Interviewer: This site on Origin recognition complex subunit 1, from Pentapetalae, mixes oily helical surfaces with charged side chains. How does a minibinder cover the former while accommodating the latter?

The target is: MLVEKIIVGMADIDAAIKEMFQAPHIQVIRSSSRLSKIFLAAMVHELYKTGMGETTFEKLAMTVSSFCSSNGECFPGYDTLLKVGCKLGECRVLLCEAGARHKLQKLQLNYPSDDVAFALKESKDLPWLTKYL

The starting binder is: SPLTEEEKKEIERVLKEELKASGIKASEEEIEEMLESLEEIIIKHRGEYPFFDDLYVKKVIRIYLKFQ

Predicted structure:
Amino acid sequence: MLVEKIIVGMADIDAAIKEMFQAPHIQVIRSSSRLSKIFLAAMVHELYKTGMGETTFEKLAMTVSSFCSSNGECFPGYDTLLKVGCKLGECRVLLCEAGARHKLQKLQLNYPSDDVAFALKESKDLPWLTKYL
Amino acid sequence: SPLTEEEKKEIERVLKEELKASGIKASEEEIEEMLESLEEIIIKHRGEYPFFDDLYVKKVIRIYLKFQ
């Protein structure tokens, strides 16, 4: 009885855990470029630090610059980060304030910060990201 | 490989938090049974997620409780 009950419940639980790893937004983030991952880690870091649901592009860029400086990455420049933000918006991972692109543009994540952090933690090409998540 | 005592304590802490948040009342005996199952689940899935952190533990516990 108990063993059979555990086995049946475990099959459903196992399937749900595998589905969690295979969720489309998790896969999109895991397969994203190095700069997209750095961008998203900076987003998570800012949102955790402030406890707010949004940040600005200026604050995000400053955090990316800090991450790059501290970890031997070349800062890609403001224009490149704007392009990364647009790409993440097209993938619907990032939500950008409507209107003109500018440094005070408000940015939000379309998914819980915990999900984004979860997806980023398995990045083997950027092992240093985990210390900010 | 087996879980450390610190890892077991963390699973228990998060389980109790999730039970309270969900309004689920469980005896100490039921909680011990849940902990044994959760330890087995986490060990089984180390190939897919080799880390031990509170985000993962919370997600696993929420899935576990959904099927109880």

Designer: Its second and third helices and their connecting loop lie against target I13, I17, M20, F21 and F118, with salt bridges to target D14, D115 and K121. All structures and binding effects here are a prediction model's presumably reasonable guesses, not measurements.

Interviewer: What happens with K59W?

Designer: Binder K59, in the third helix, rests against target M20 and F118 and pairs with D115. Tryptophan is predicted to impair binding. No reliable pose emerges, but the bulky ring may not fit where a flexible chain does.

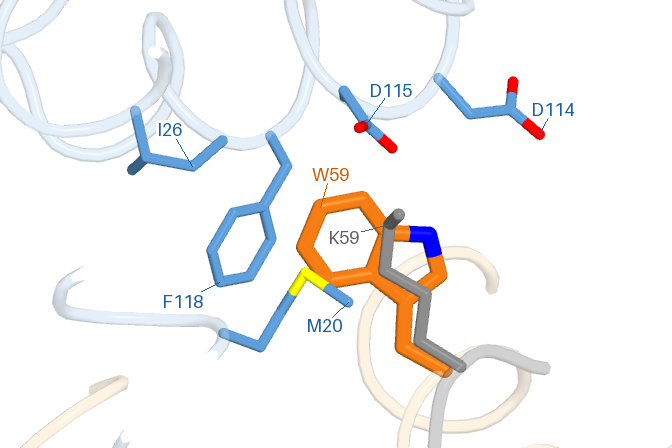
K59W near target M20, D115 and F118, with the old side chain gray, the new one orange and target residues blue. Dashes in these pictures mark polar contacts in a single prediction; the text follows the consensus of the predictions, so the two can differ.

Interviewer: And L55D+Y56M, in the same helix?

Designer: L55 touches target D114, while Y56 covers target M20, F21 and F118. The pair impairs predicted binding and leaves the binder's placement uncertain. Aspartate may repel D114, though this trial cannot separate the replacements.

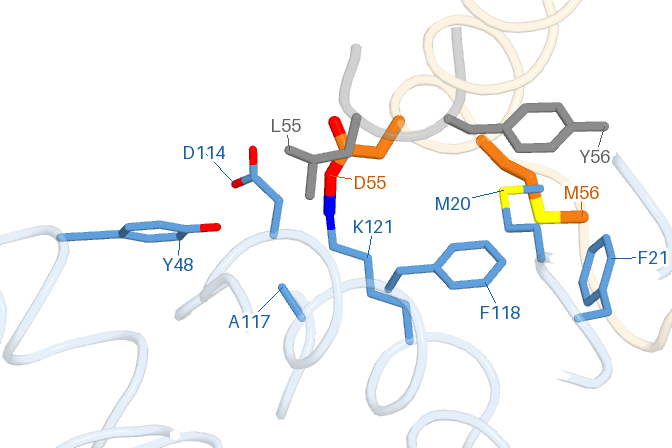
L55D+Y56M beside target M20, F21, D114 and F118.

Interviewer: What about V60K?

Designer: V60, also in the third helix, only grazes target I17. Lysine is predicted to impair binding severely. There is no dependable pose, but burying a charge beside that hydrocarbon would probably be costly.

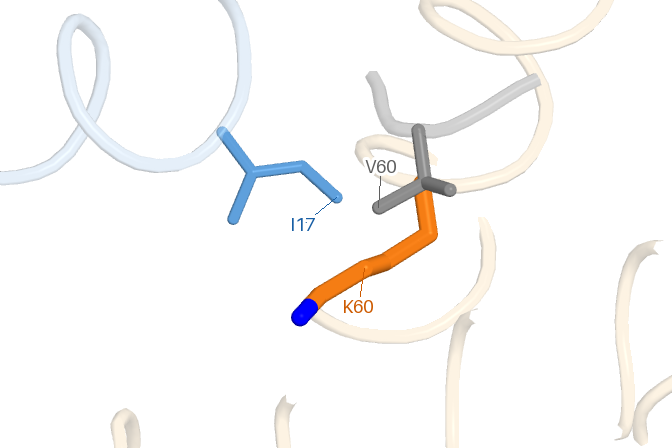
V60K next to target I17.

Interviewer: How does P50R+Y56F fare?

Designer: Loop residue P50 brushes target E122, and Y56 covers target M20, F21 and F118. Predicted binding is about unchanged, so neither replacement stays. F56 keeps only F118, and R50 approaches the like charge of target K124. A new salt bridge from binder K58 to target D114 may help offset this.

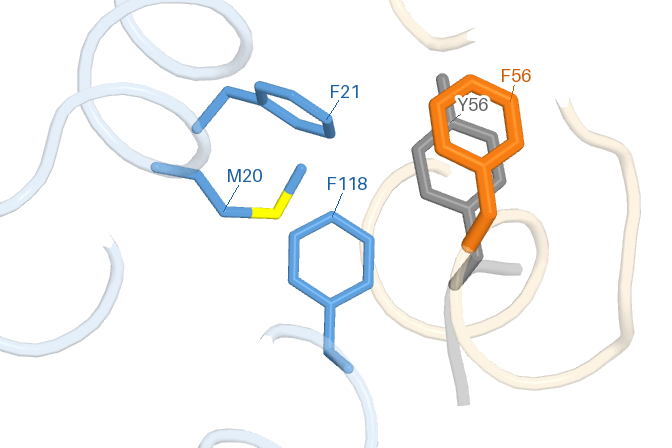
Y56F with target M20, F21 and F118.

Interviewer: And Y56V alone, against that same patch?

Designer: Modelled binding again holds level, and the starting design remains the current lead. Valine reaches target F21 and F118, while binder F51 picks up target F21, I26 and R30. An aromatic ring at 56 seems dispensable.

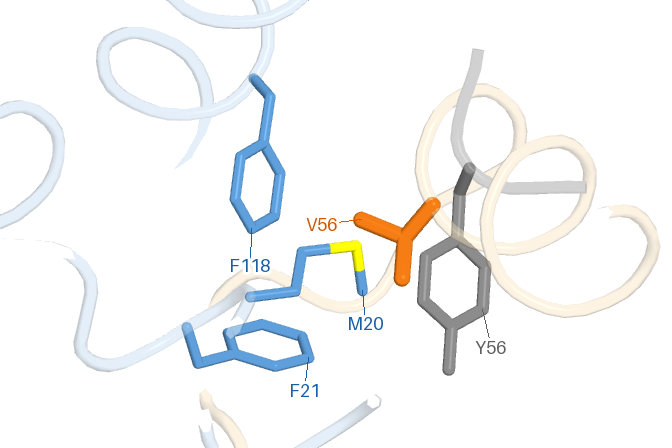
Y56V with target M20, F21 and F118.

Interviewer: What does K9E+K59M do?

Designer: K9, in the first helix, has no lasting target contact, while K59 meets target M20, F118 and D115. Together they are predicted to improve binding, and this becomes the current lead. E9 stays off the interface. M59 packs against lysine's former partners, binder K58 and R62 form salt bridges with target D114, and binder L55 gains target K121. A flexible, uncharged chain plausibly suits this oily spot, although E9 could contribute too.

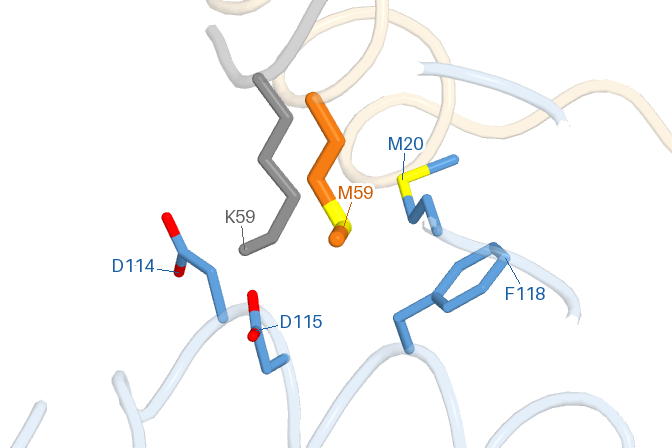
K59M among target M20, D114, D115 and F118.

Interviewer: Where does F67T take it?

Designer: F67, at the end of the third helix, lies across target D12, I13 and A16. Threonine impairs binding in the prediction. It retains only I13, probably being too small to cover that surface.

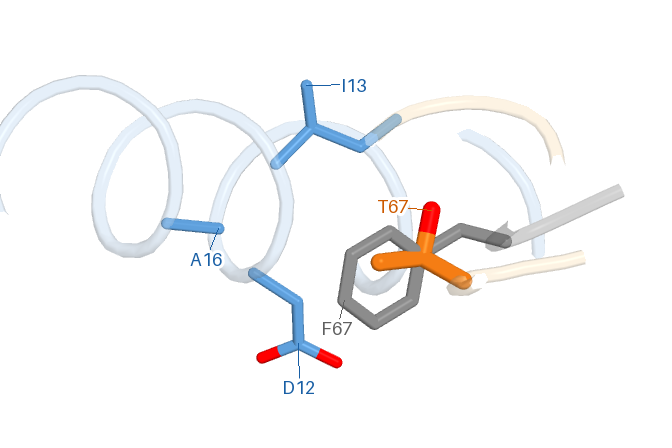
F67T against target D12, I13 and A16.

Interviewer: What about D53Y+K58N?

Designer: Loop residue D53 pairs with target K121, and K58, in the third helix, with target D114. The replacements are predicted to impair binding greatly, and the pose becomes uncertain. Removing both charges plausibly costs those salt bridges, but each one's share is unknown.

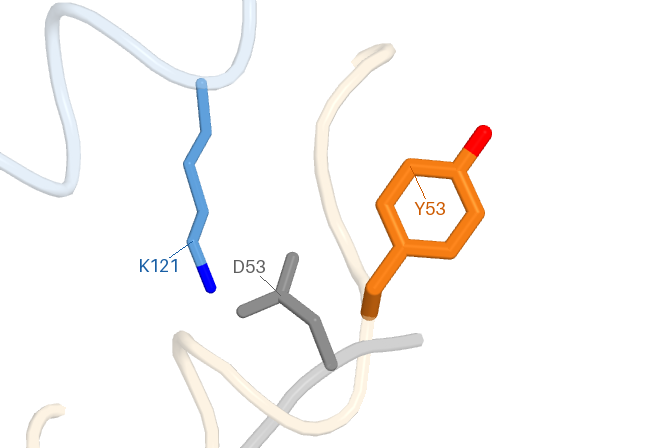
D53Y near target K121, with the variant laid onto the earlier design's pose.

Interviewer: And E33K?

Designer: E33 sits in the second helix without a regular target partner. Reversing its charge leaves expected binding much the same, and it is not kept. Lysine finds no partner either, which probably explains the indifference.

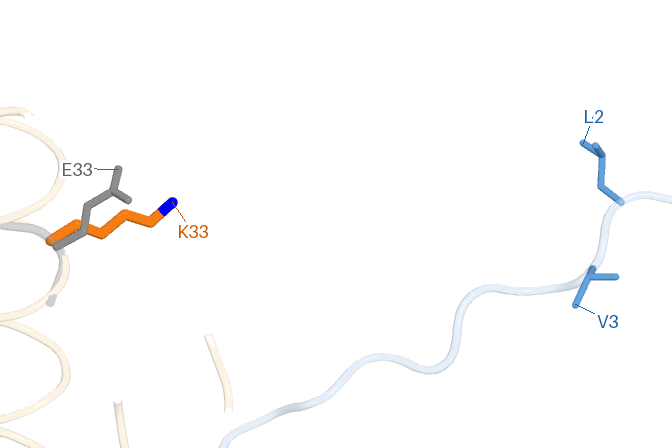
E33K with target L2 and V3.

Interviewer: How about E33W+L55F?

Designer: E33 is off the interface, whereas L55 now nestles among target D114, A117, F118 and K121. Predicted binding is badly impaired, with no trustworthy pose. Since position 33 tolerates lysine, crowding at 55 is the likelier cause, though tryptophan at 33 is not cleared.

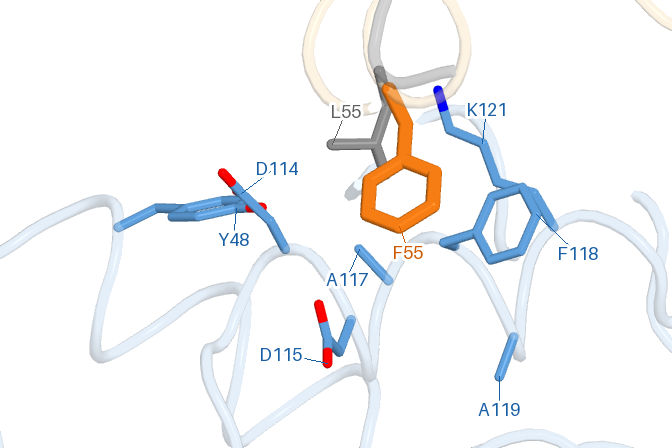
L55F among target D114, A117, F118 and K121, with the variant laid onto the earlier design's pose.

Interviewer: What comes of L55W+I63Q?

Designer: L55 occupies that same niche, and I63, further along the helix, contacts target I13, A16, I17 and M20. This is predicted to impair binding sharply. No clear arrangement emerges. Tryptophan may overfill the niche, glutamine may be too polar for its patch, or both.

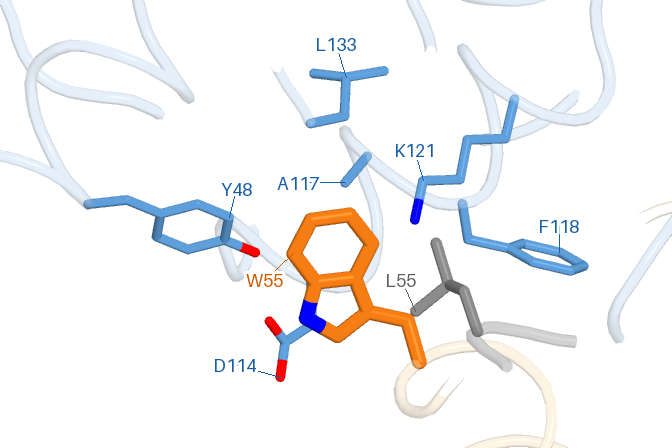
L55W among target Y48, D114, A117, F118 and K121.

Interviewer: And K44R+P50S+V60I?

Designer: K44, in the second helix, packs and pairs with target D14. P50 has no steady partner, and V60 skims target I17. The combination improves predicted binding and becomes the current lead. R44 keeps the salt bridge, S50 hydrogen-bonds to target E122, including through backbone, and I60 settles against I17. Binder F51 also gains target K121. Added hydrogen bonding and fuller packing could both help, but no replacement is isolated.

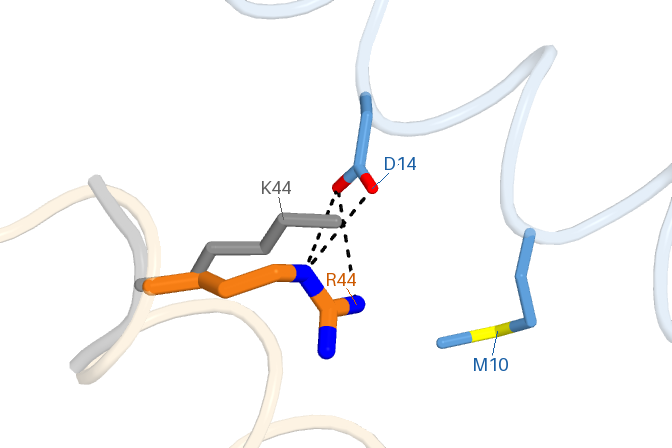
K44R beside target M10 and D14.

Interviewer: What does L55E+Y56L do?

Designer: L55 meets target D114, A117, F118 and K121, while Y56 now rests on target F21 alone. Binding is predicted to be heavily impaired. E55 puts negative charge against D114, which loses its salt bridge to binder K58, and L56 only brushes F21 and F118. Repulsion is a reasonable inference, consistent with the earlier aspartate at 55.

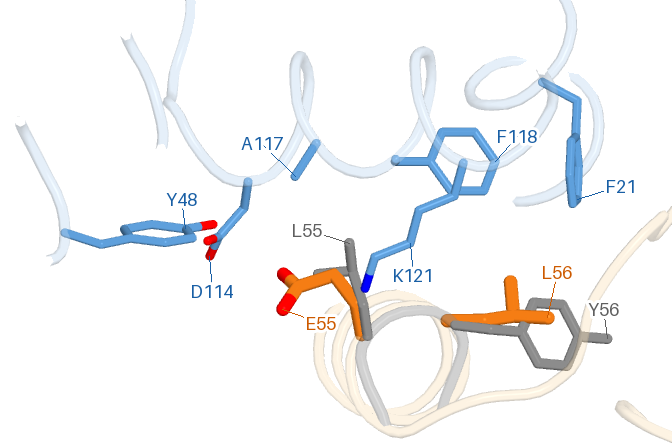
L55E+Y56L near target F21, D114, F118 and K121.

Interviewer: How does L55I+F67H compare?

Designer: L55 is in its usual niche, and F67 spans target D12, I13 and A16. Computed binding hardly moves, so the current lead stands. I55 holds target F118 and K121, and H67 holds target D12 and I13. Isoleucine preserves size and oiliness, and histidine's ring may supply coverage that threonine lacks.

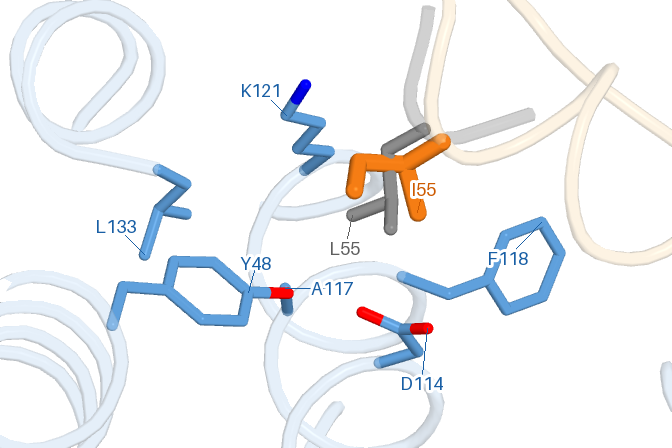
L55I among target D114, A117, F118 and K121.

Interviewer: What about Y49F?

Designer: Y49, in the loop, touches target F21, F118 and E122. Removing its hydroxyl is predicted to improve binding, and the replacement carries forward. F49 shifts to target I17, M20 and F118, and binder F51 gains F118. The less polar ring probably sits more comfortably on this hydrophobic surface.

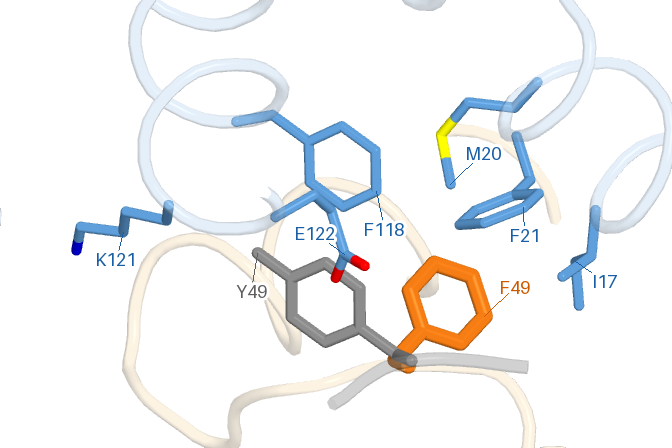
Y49F near target I17, M20, F21, F118 and E122.

Interviewer: And E48R+Y56L?

Designer: E48, ending the second helix, lightly touches target K18 and F21, and Y56 now lacks a consistent contact. The pair improves modelled binding and joins the current lead. R48 lies along K18 and F21, while L56 grazes target M20, F21 and F118. Binder F49 gives up its recent contacts with target I17, M20 and F118. Arginine's long chain and flat tip may pack well despite the nearby lysine, but leucine could share the credit.

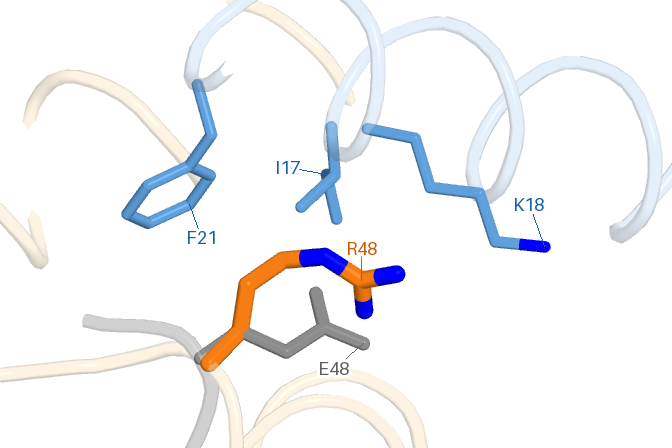
E48R beside target I17, K18 and F21.

Interviewer: What happens with S50P+F51N?

Designer: In the loop, S50 hydrogen-bonds to target E122, and F51 lies against target F118, K121 and E122. The prediction is for greatly impaired binding. P50 scarcely reaches E122, and N51 holds no steady contact. Proline has neither a hydroxyl nor a backbone NH, and asparagine lacks the ring, so lost hydrogen bonding and lost packing may both matter.

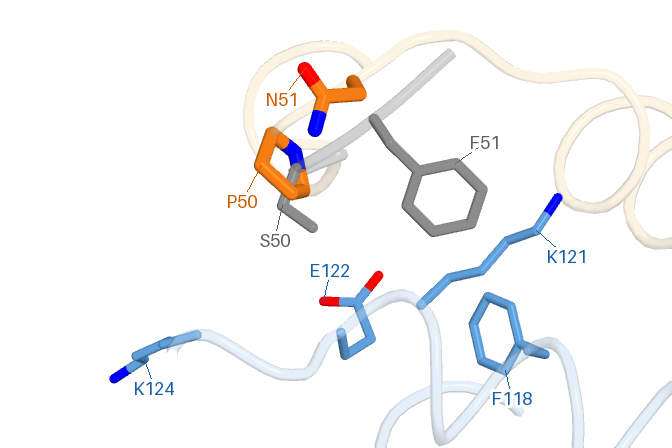
S50P+F51N near target F118, K121, E122 and K124.

Interviewer: And H45R+I63P?

Designer: H45, in the second helix, hydrogen-bonds to target D14 and touches I17, while I63 covers target I13, A16, I17 and M20. These replacements are predicted to impair binding severely. R45 forms a salt bridge with D14 but leaves I17, P63 keeps only A16 and I17, and binder R48 loses its packing. Proline may distort the third helix, though arginine could also be responsible.

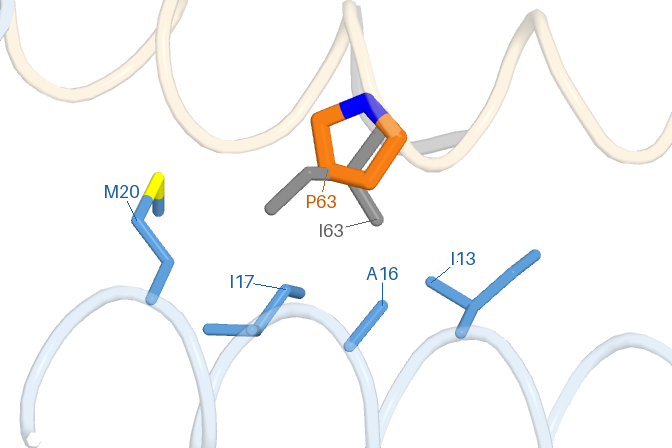
I63P against target I13, A16, I17 and M20.

Interviewer: Which design is best overall?

Designer: The one carrying K9E+K44R+E48R+Y49F+P50S+Y56L+K59M+V60I. Together these are predicted to improve binding greatly over the start, with a confidently modelled interface.

Its sequence is: SPLTEEEKEEIERVLKEELKASGIKASEEEIEEMLESLEEIIIRHRGRFSFFDDLLVKMIIRIYLKFQ

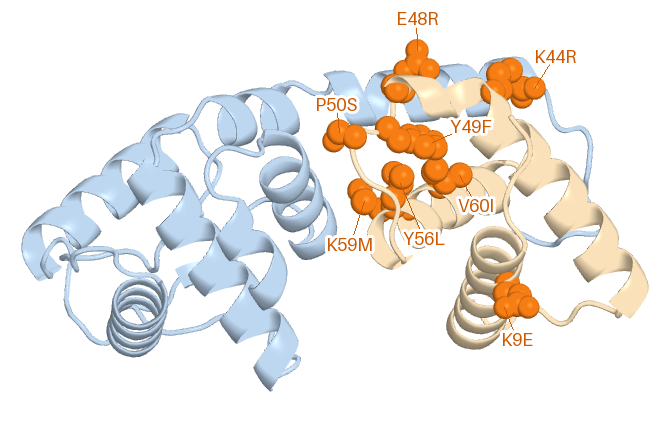
The whole final complex, with the target pale blue, the binder pale orange and side chains that differ from the start as orange spheres.

Interviewer: So what does this target want from a binder?

Designer: The predictions favor a fitted hydrophobic center. Binder I41, I63, Y64 and a ring at 67 gather around target I13, with I63 extending to I17 and M20. Flexible M59 and a leucine-sized aliphatic chain at 55 meet target F118, as does loop residue F51. At 49, facing target F21, phenylalanine is preferred to tyrosine, the only gain traced to a single replacement.

Around that center, they favor matched polar partners: binder R44 and H45 for target D14, S50 for target E122, D53 for target K121, and K58 and R62 for target D114. Binder R48 adds packing, while positions 33 and 56 tolerate some variety.

They disfavor tryptophan at binder position 59, lysine at 60 and threonine at 67. With less certainty, because the replacements come in pairs, they also argue against acids or large rings at 55, glutamine or proline at 63, and stripping away the loop's contacts or the salt bridges at 53 and 58.